Scientist: The target is 3-oxoacyl-ACP reductase from Hyphomicrobiales: MDSASSFNNKVVLITGAARGIGKATAIEFAKNNAKVIAVSRTKNDLLELQSQFPKNIEVWNFDITGDEFFAKMESLDRLDICINNAGVNKPKLIEDVDDATLDLMLDLNIRATFRTSKIAVKLMKKINQGVIINVTSQMGHVGSPSRTVYCLTKHAVEGLTKALAVEVAPSNIRVCSIAPTFADTPMTKPMFKDENFKNFVYGMIPMQKLVDVQDIVDGILYLCSPKAKMITGTSLLIDGGWTAH

The starting binder is a nanobody, numbered sequentially along its chain: QVQLVESGGGLVQAGDSLRLSCAASGRVFNLIGMGWFRQALGKEREFVAVIDRKDGKTYYTDSVKGRFTISRDNAKNTVYLQMNSLKPEDTAVYYCARLAWEDEDDSPLPSLSIYWGQGTQVTVSS

Structure prediction before any mutation:
């Protein structure tokens, strides 16, 4: 990873930026002197994030499925990097998925990602450069019980990534996805101090350790950097080898 | 809806044996194993033993290896912990656990989730 200010003055929009991968990504771009637009529905979490980086982080309290968000995004003077990270999963067996749950996941995971990407491309074409990163999941590459809708939406975004990358390459716009898997939680992390418990859990993962949020953030920053200039239309799996076997 | 019911705890003397049982009910998707943890007074809950759902391989914390044996009855959805050569240091509340990869709301990543029983007291006097 380039430790220099590779992202100096770059305008970076991140959806789902109030917690998890989105928050950690926003922080890392701000540390690299980017101008970050952090988008979330949870105002208090955004204000906490902004207080840490008041000069680099601008907060947008919006529902990313709503026209208000898209209108404000269209008003931007420039956009260099767009991180489509917002998403939701409501695990249920297929017979238990009601139409409201289905619509929620389609609207947030697919439709909002598509509409955000459409506006991002318009802005990036004006300056003949840009990077779009779609945060997907290992569930964009494999299936799992109770995750039929989630897998559907994440596979759809992997398809969008490929098609859009080919379409916008002549405009010097790169489009990639990042597909993470399991992460530590504060509740379970102390239990991994026991080496035998760790061996039990890690035995299911070829690399024999869980993905850290920072591993995902590092992948995002690399894909957005000039060092990835020939990388487009692909998915970077950060899963410790889980999906390869 | 997921329920874990432990039994078999009690007061014993050092050198004695006990057998714990845990009957599980309710669905847990992406279950990876069932096992036992324990918590002594004033200490953090610690791993004791687990049995892998897929292949039945067993894992133990070092302090119980050779003394404790975990086993299962898949037909009854029950796990057992045979505790031999008990020591005062084994005194704790023993918790049955089911372990699974599960999503959290609003999280794009699954994480390890643990379903706990109520616990059963094991007291080993010298």
């Amino acid at each position: 990873m380039d430790s220099a200010s590779s992202f100096n003055n770059k305008v970076v929009l991140i959806t789902g930026a109030a917690r998890g991968i989105g928050k950690a990504t926003a922080i890392e771009f701000a540390k690299n002197n980017a101008k970050v637009i952090a988008v979330s529905r949870t105002k208090n979490d955004l204000l906490e994030l902004q207080s840490q980086f008041p000069k680099n982080i601008e907060v947008w309290n919006f529902d990313i499925t709503g026209d208000e968000f898209f209108a404000k995004m269209e008003s931007l003077d420039r956009l260099d990097i767009c991180i489509n990270n917002a998403g939701v999963n409501k695990p249920k067996l297929i017979e238990d998925v009601d139409d409201a749950t289905l619509d929620l996941m389609l609207d947030l995971n697919i439709r909002a990602t598509f509409r955000t990407s459409k506006i991002a491309v318009k802005l990036m074409k004006k300056i003949n450069q840009g990077v779009i990163i779609n945060v997907t999941s290992q569930m964009g590459h494999v299936g799992s019980p109770s995750r039929t809708v989630y897998c559907l939406t994440k596979h759809a975004v992997e398809g969008l990534t490929k098609a859009l990358a080919v379409e916008v390459a002549p405009s010097n716009i790169r489009v990639c996805s990042i597909a993470p898997t399991f992460a530590d939680t504060p509740m379970t992390k102390p239990m991994f101090k026991d080496e035998n418990f760790k061996n039990f859990v890690y035995g299911m993962i070829p690399m024999q350790k869980l993905v850290d949020v920072q591993d995902i953030v590092d992948g995002i920053l690399y894909l957005c950097s000039p060092k990835a200039k020939m990388i487009t239309g692909t998915s970077l799996l950060i899963d410790g080898g889980w999906t390869a076997h | 809806q997921v329920q874990l019911v432990e039994s078999g705890g009690g007061l014993v003397q050092a050198g004695d044996s006990l057998r714990l049982s845990c009957a599980a009910s309710g669905r847990v998707f992406n279950l990876i194993g069932m096992g036992w943890f324990r918590q002594a007074l004033g200490k953090e809950r610690e791993f004791v033993a687990v049995i892998d759902r897929k292949d039945g391989k067993t894992y133990y914390t070092d302090s119980v290896k050779g003394r404790f044996t975990i086993s299962r009855d898949n037909a009854k959805n029950t796990v057992y912990l045979q505790m031999n050569s008990l020591k005062p240091e084994d005194t704790a509340v023993y918790y049955c656990a089911r372990l699974a990869w599960e999503d959290e709301d609003d999280s794009p990543l699954p994480s390890l989730s643990i379903y706990w029983g109520q616990g059963t007291q094991v007291t080993v006097s010298s």

Where does it sit?

Colleague: Its framework and CDR2 cover the target's M191 to F200 stretch, CDR1 reaches L93, and CDR3 runs past R19, R147 and F182. Every structure and binding verdict here is computed, not measured.

Scientist: The first trial combines V50W, Y59V and I114K. In CDR2, V50 rests on target F200 and Y59 on N199 and F200; CDR3's I114 meets target M191. Tell me if this compromises binding.

Colleague: Yes, predicted binding is compromised, and no reliable pose emerges. Crowding F200, trimming its aromatic partner or putting charge against M191 could each contribute.

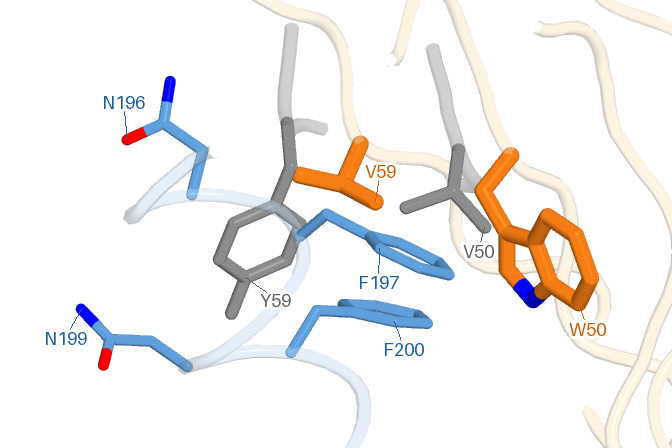
Y59V and V50W near target N199 and F200, with old side chains gray, new ones orange and target residues blue. Throughout, dashed lines are the polar contacts of just the one model drawn; a bond that most other predictions lack is treated as absent in the text.

Scientist: I'm worried P108G with P110R, in CDR3, might wreck binding. P108's backbone hydrogen-bonds to target Y150, while P110 lies against F182 and pairs backbones with A183. Should I be?

Colleague: No, predicted binding stays about level. G108 only grazes the target. R110 keeps both partners and adds a backbone bond to T181, but approaches the target's positive R147. Gains and losses may cancel.

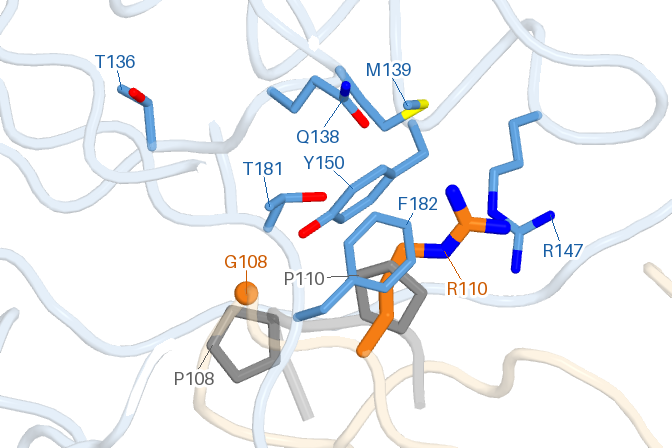
P110R and P108G near target R147, Y150 and F182.

Scientist: Is R27F with D103R and L112D worth synthesizing if my goal is higher predicted affinity? CDR1's R27 brushes target L93. In CDR3, D103 bonds to target N89 and R147, and L112 sits against T188 and F197.

Colleague: No, it is predicted to bind far worse, and the pose becomes uncertain. R103 could repel target R147, and D112 would put charge on a hydrophobic surface, but neither is isolated.

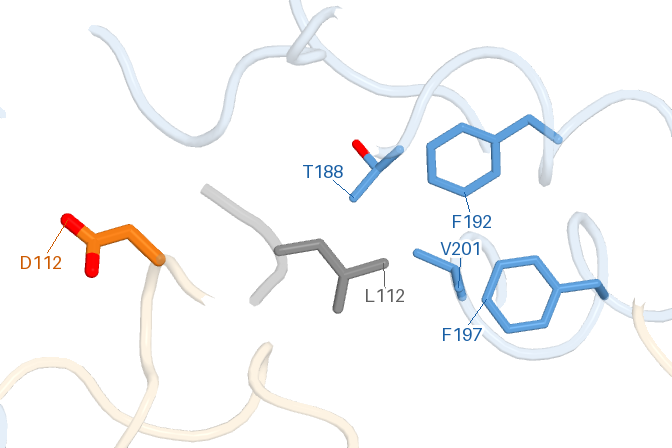
L112D, overlaid on the earlier pose, near target T188 and F197.

Scientist: Take L112D with E104S and D106E instead. In CDR3, E104 skims target T185 and D106 forms a salt bridge with R19. Tell me if binding suffers.

Colleague: Yes, the predicted loss is large, again without a dependable pose. The shared L112D is the natural suspect, though the other substitutions may contribute.

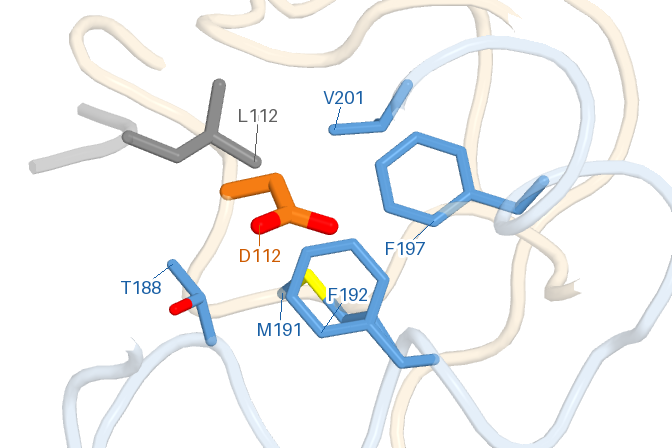
L112D, overlaid on the earlier pose, near target M191, F192 and F197.

Scientist: P110G alone removes the ring lying against target F182. Should I worry?

Colleague: No, it is expected to enhance binding, and it becomes the incumbent. G110 keeps the backbone bond to target A183, although its F182 contact and binder L109's contact with T181 disappear. The contacts don't explain the gain; perhaps glycine relaxes the loop without bringing charge near R147.

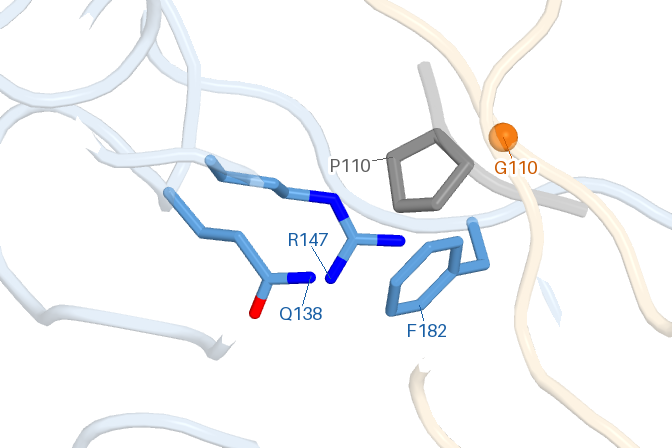
P110G near target Q138, R147 and F182.

Scientist: Next are P108V, L109I and S111Q in CDR3. P108 now touches target V135, L109 nestles against I21, P180 and A183, and S111 grazes F182, A183 and T185. Worth making?

Colleague: Probably not; predicted binding looks unchanged. V108 makes only glancing contacts, I109 trades target P180 for I216, and Q111 leans on T185. That pocket seems to accept either aliphatic shape at 109.

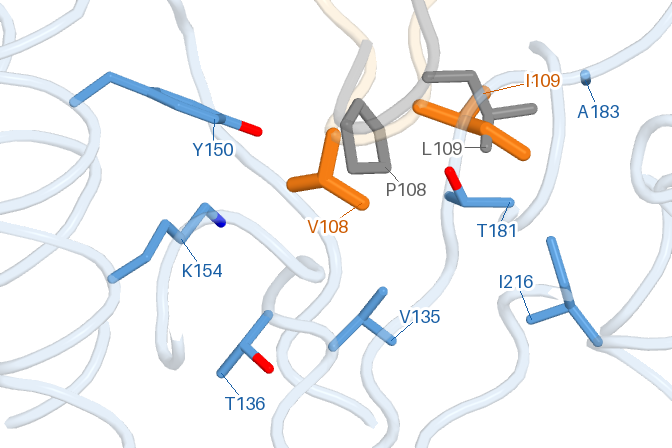
L109I and P108V near target V135, A183 and I216.

Scientist: P108A and G110K alter the residues touching target V135 and A183, respectively. Do they compromise binding?

Colleague: Yes, it is predicted to weaken. A108 meets target P180, and K110 keeps A183 and reaches F182, but sits near R147. Binder W101 loses target R147 and W242, and binder D105 loses K90. Repulsion may contribute, though arginine at 110 is tolerated in the earlier pair, against the starting design.

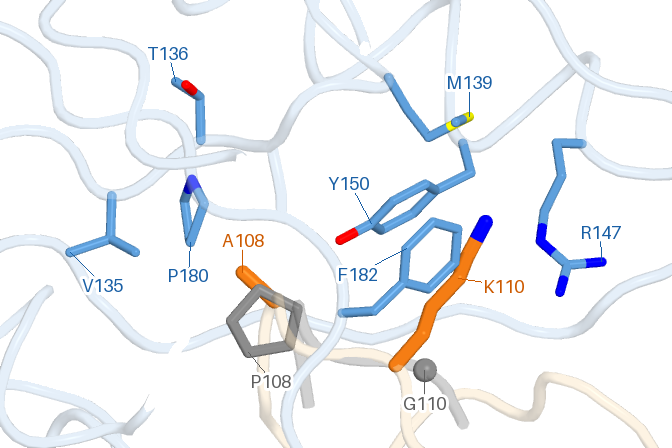
P108A and G110K near target R147, P180 and F182.

Scientist: CDR1's F29 lies against target L93 and S146. Might F29Y wreck binding?

Colleague: No, the prediction barely moves. Y29 keeps target S146, swaps L93 for P91 and K92, and hydrogen-bonds to D96. That bond may merely repay the cost of taking the hydroxyl out of water.

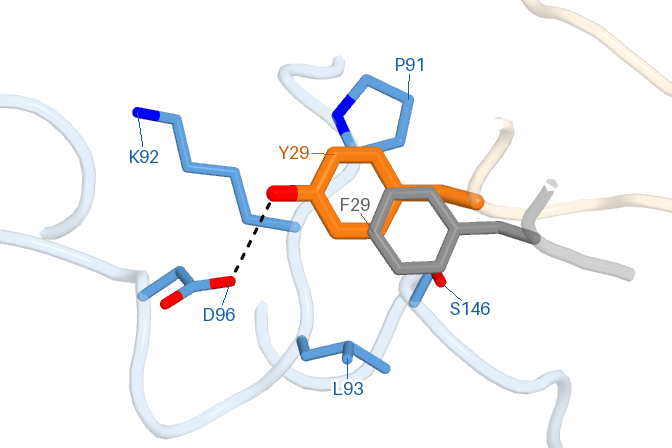
F29Y near target P91, L93 and D96.

Scientist: Would R27T, D52F and D103Y be worth synthesizing together? R27 now touches target L93 and pairs with D96, CDR2's D52 meets F200, and D103 engages N89 and R147.

Colleague: No, that variant is predicted to bind worse. T27 has no lasting contact, F52 stays on target F200, and Y103 bonds to Q138 while lying against M139, R147 and F182. The added packing probably cannot replace the salt bridges lost at 27 and 103.

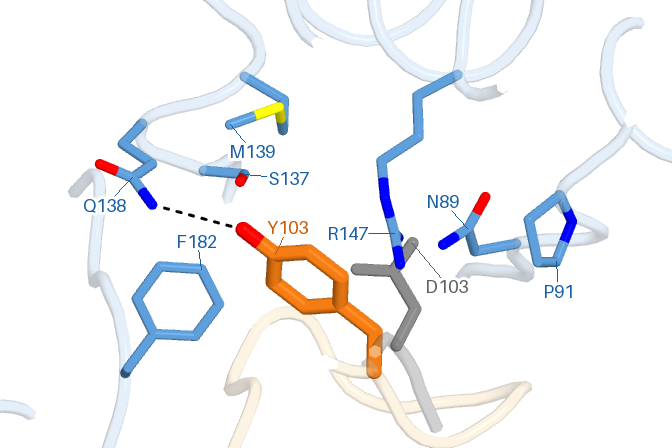
D103Y near target Q138, M139, R147 and F182.

Scientist: F29Y returns with E102D and P108I. F29 touches target L93 and S146; in CDR3, E102 brushes R147 and P108 meets V135. Tell me if binding is compromised.

Colleague: It isn't; predicted binding strengthens, and all three substitutions join the incumbent. Y29 spans target P91 to L93 and bonds to D96 and S146. D102 has no stable partner, and I108 reaches R19 and G20. Binder D103 gains target F182 and binder E104 gains P91, though salt bridges to K90 and R19 go. Since F29Y alone looks neutral, the CDR3 changes or the combination probably matter.

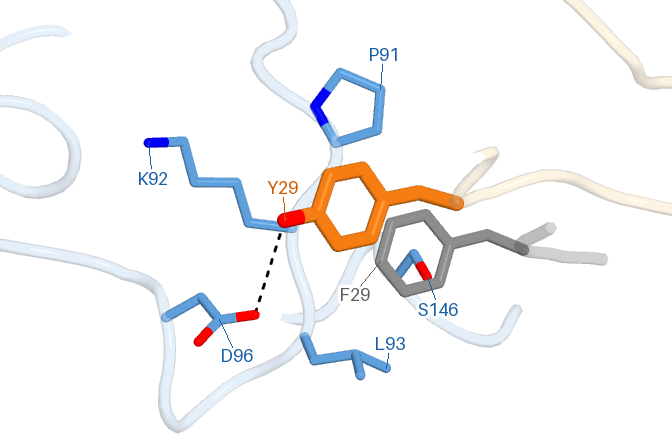
F29Y near target P91, K92, L93, D96 and S146.

Scientist: E104 now rests on target P91, and L109 sits among I21, P180, A183, V213 and I216. Should E104L with L109F worry me?

Colleague: Yes, binding is predicted to worsen. L104 only skims target N89. F109 gains V135 but leaves A183, V213 and I216, while binder D103 and D106 lose hydrogen bonds. The ring may fit that pocket poorly and displace the loop, though E104L could share the blame.

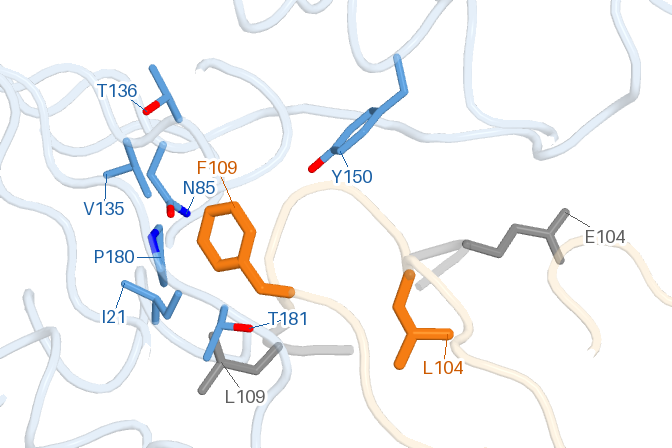
L109F and E104L, with target I21, V135 and P180.

Scientist: Are Y59I, D105W and L112N worth making together? Y59 covers target N199 and F200, CDR3's D105 pairs with R19, and L112 contacts T188, F192, F197 and V201.

Colleague: No, far weaker binding is expected, with no trustworthy pose. A polar residue again replaces L112, suggesting that even an uncharged one suits this greasy patch poorly. Losing D105's charge or Y59's ring could also hurt.

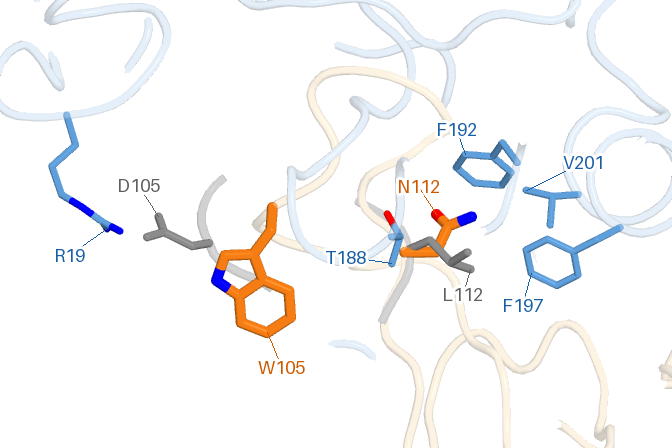
D105W and L112N, overlaid on the earlier pose, near target R19 and F197.

Scientist: In CDR1, N30 hydrogen-bonds to target R147, and M34 has no consistent contact. Do N30G and M34E compromise binding?

Colleague: They don't; predicted binding improves, and both enter the incumbent. G30 only brushes target S146 and R147, E34 makes no lasting contact, and binder Y29 and L112 each lose an interaction. The contacts offer no explanation, and neither substitution can take sole credit.

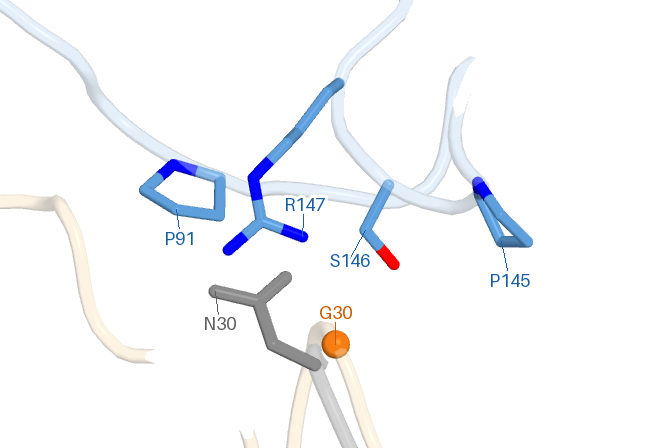
N30G near target P145, S146 and R147.

Scientist: CDR1's I32 rests on target F200. D106 now tucks against G87, hydrogen-bonds to V88's backbone and Y150, and forms a salt bridge with K154. Could I32E with D106N wreck binding?

Colleague: Yes, it is predicted to be far worse. E32 leaves target F200 to pair with R147. N106 still hydrogen-bonds to Y150 and K154 but lacks the charge, and binder L112 loses target T188. The new salt bridge apparently cannot offset uncovering F200, neutralizing 106, or both.

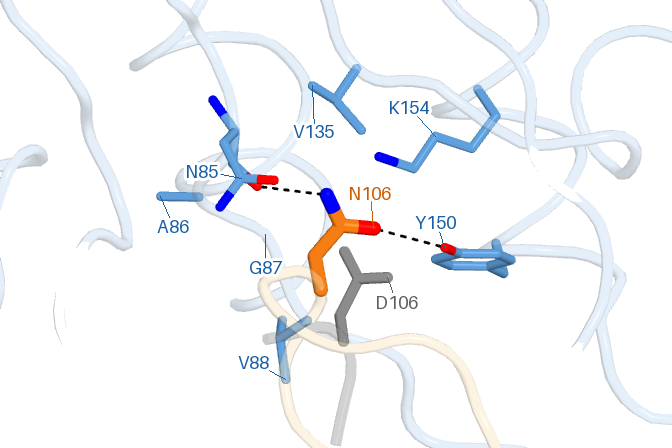
D106N near target G87, Y150 and K154.

Scientist: Y29 touches target P91, K92, L93 and S146 and bonds to D96. Is Y29P worth synthesizing?

Colleague: Probably not; modelled binding is about the same, so the incumbent stays. P29 retains only target P91, while binder L112 regains F192. Position 29's many contacts seem to contribute little overall.

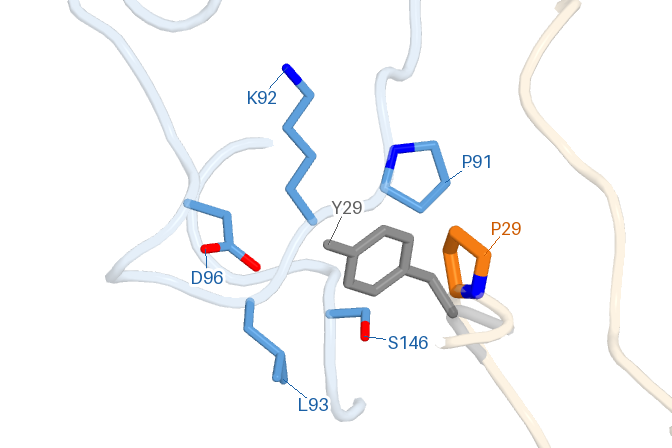
Y29P near target P91, L93 and D96.

Scientist: Which design comes out best?

Colleague: The one carrying F29Y, N30G, M34E, E102D, P108I and P110G. It is predicted to bind far better than the start, with moderate confidence in its interface: QVQLVESGGGLVQAGDSLRLSCAASGRVYGLIGEGWFRQALGKEREFVAVIDRKDGKTYYTDSVKGRFTISRDNAKNTVYLQMNSLKPEDTAVYYCARLAWDDEDDSILGSLSIYWGQGTQVTVSS

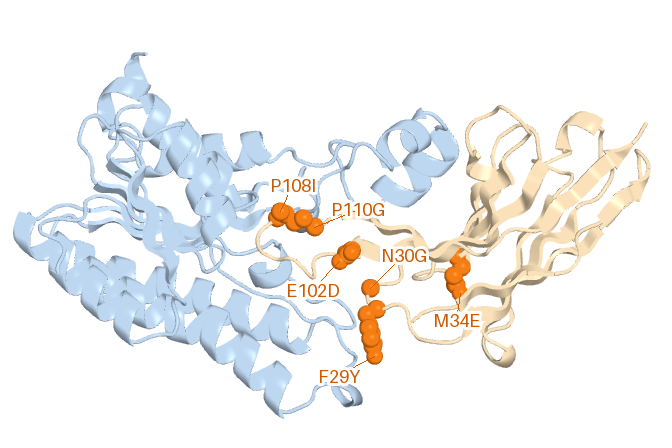
The whole final complex, target pale blue and binder pale orange, with side chains that differ from the start as orange spheres.

Scientist: What does this target want from a binder?

Colleague: The predictions favor hydrophobic cover: binder L112 on target F197 and V201, binder I32, V50 and Y59 on F200, and binder I114 on M191. Binder L109 suits the aliphatic pocket at I21 and I216. Binder F37, F47, W101 and W116 add packing, though no trial varies them.

They also favor acids facing the target's positive residues, with D103 at R147, D105 at R19 and D106 at K154. Glycine is preferred at binder 110, where the backbone pairs with target A183, while 29 tolerates varied side chains.

They disfavor polar residues at 112, charge at 32 or 114, a ring at 109, lysine at 110, and removing those acids. These warnings come from combined substitutions, so each individual cause remains an inference.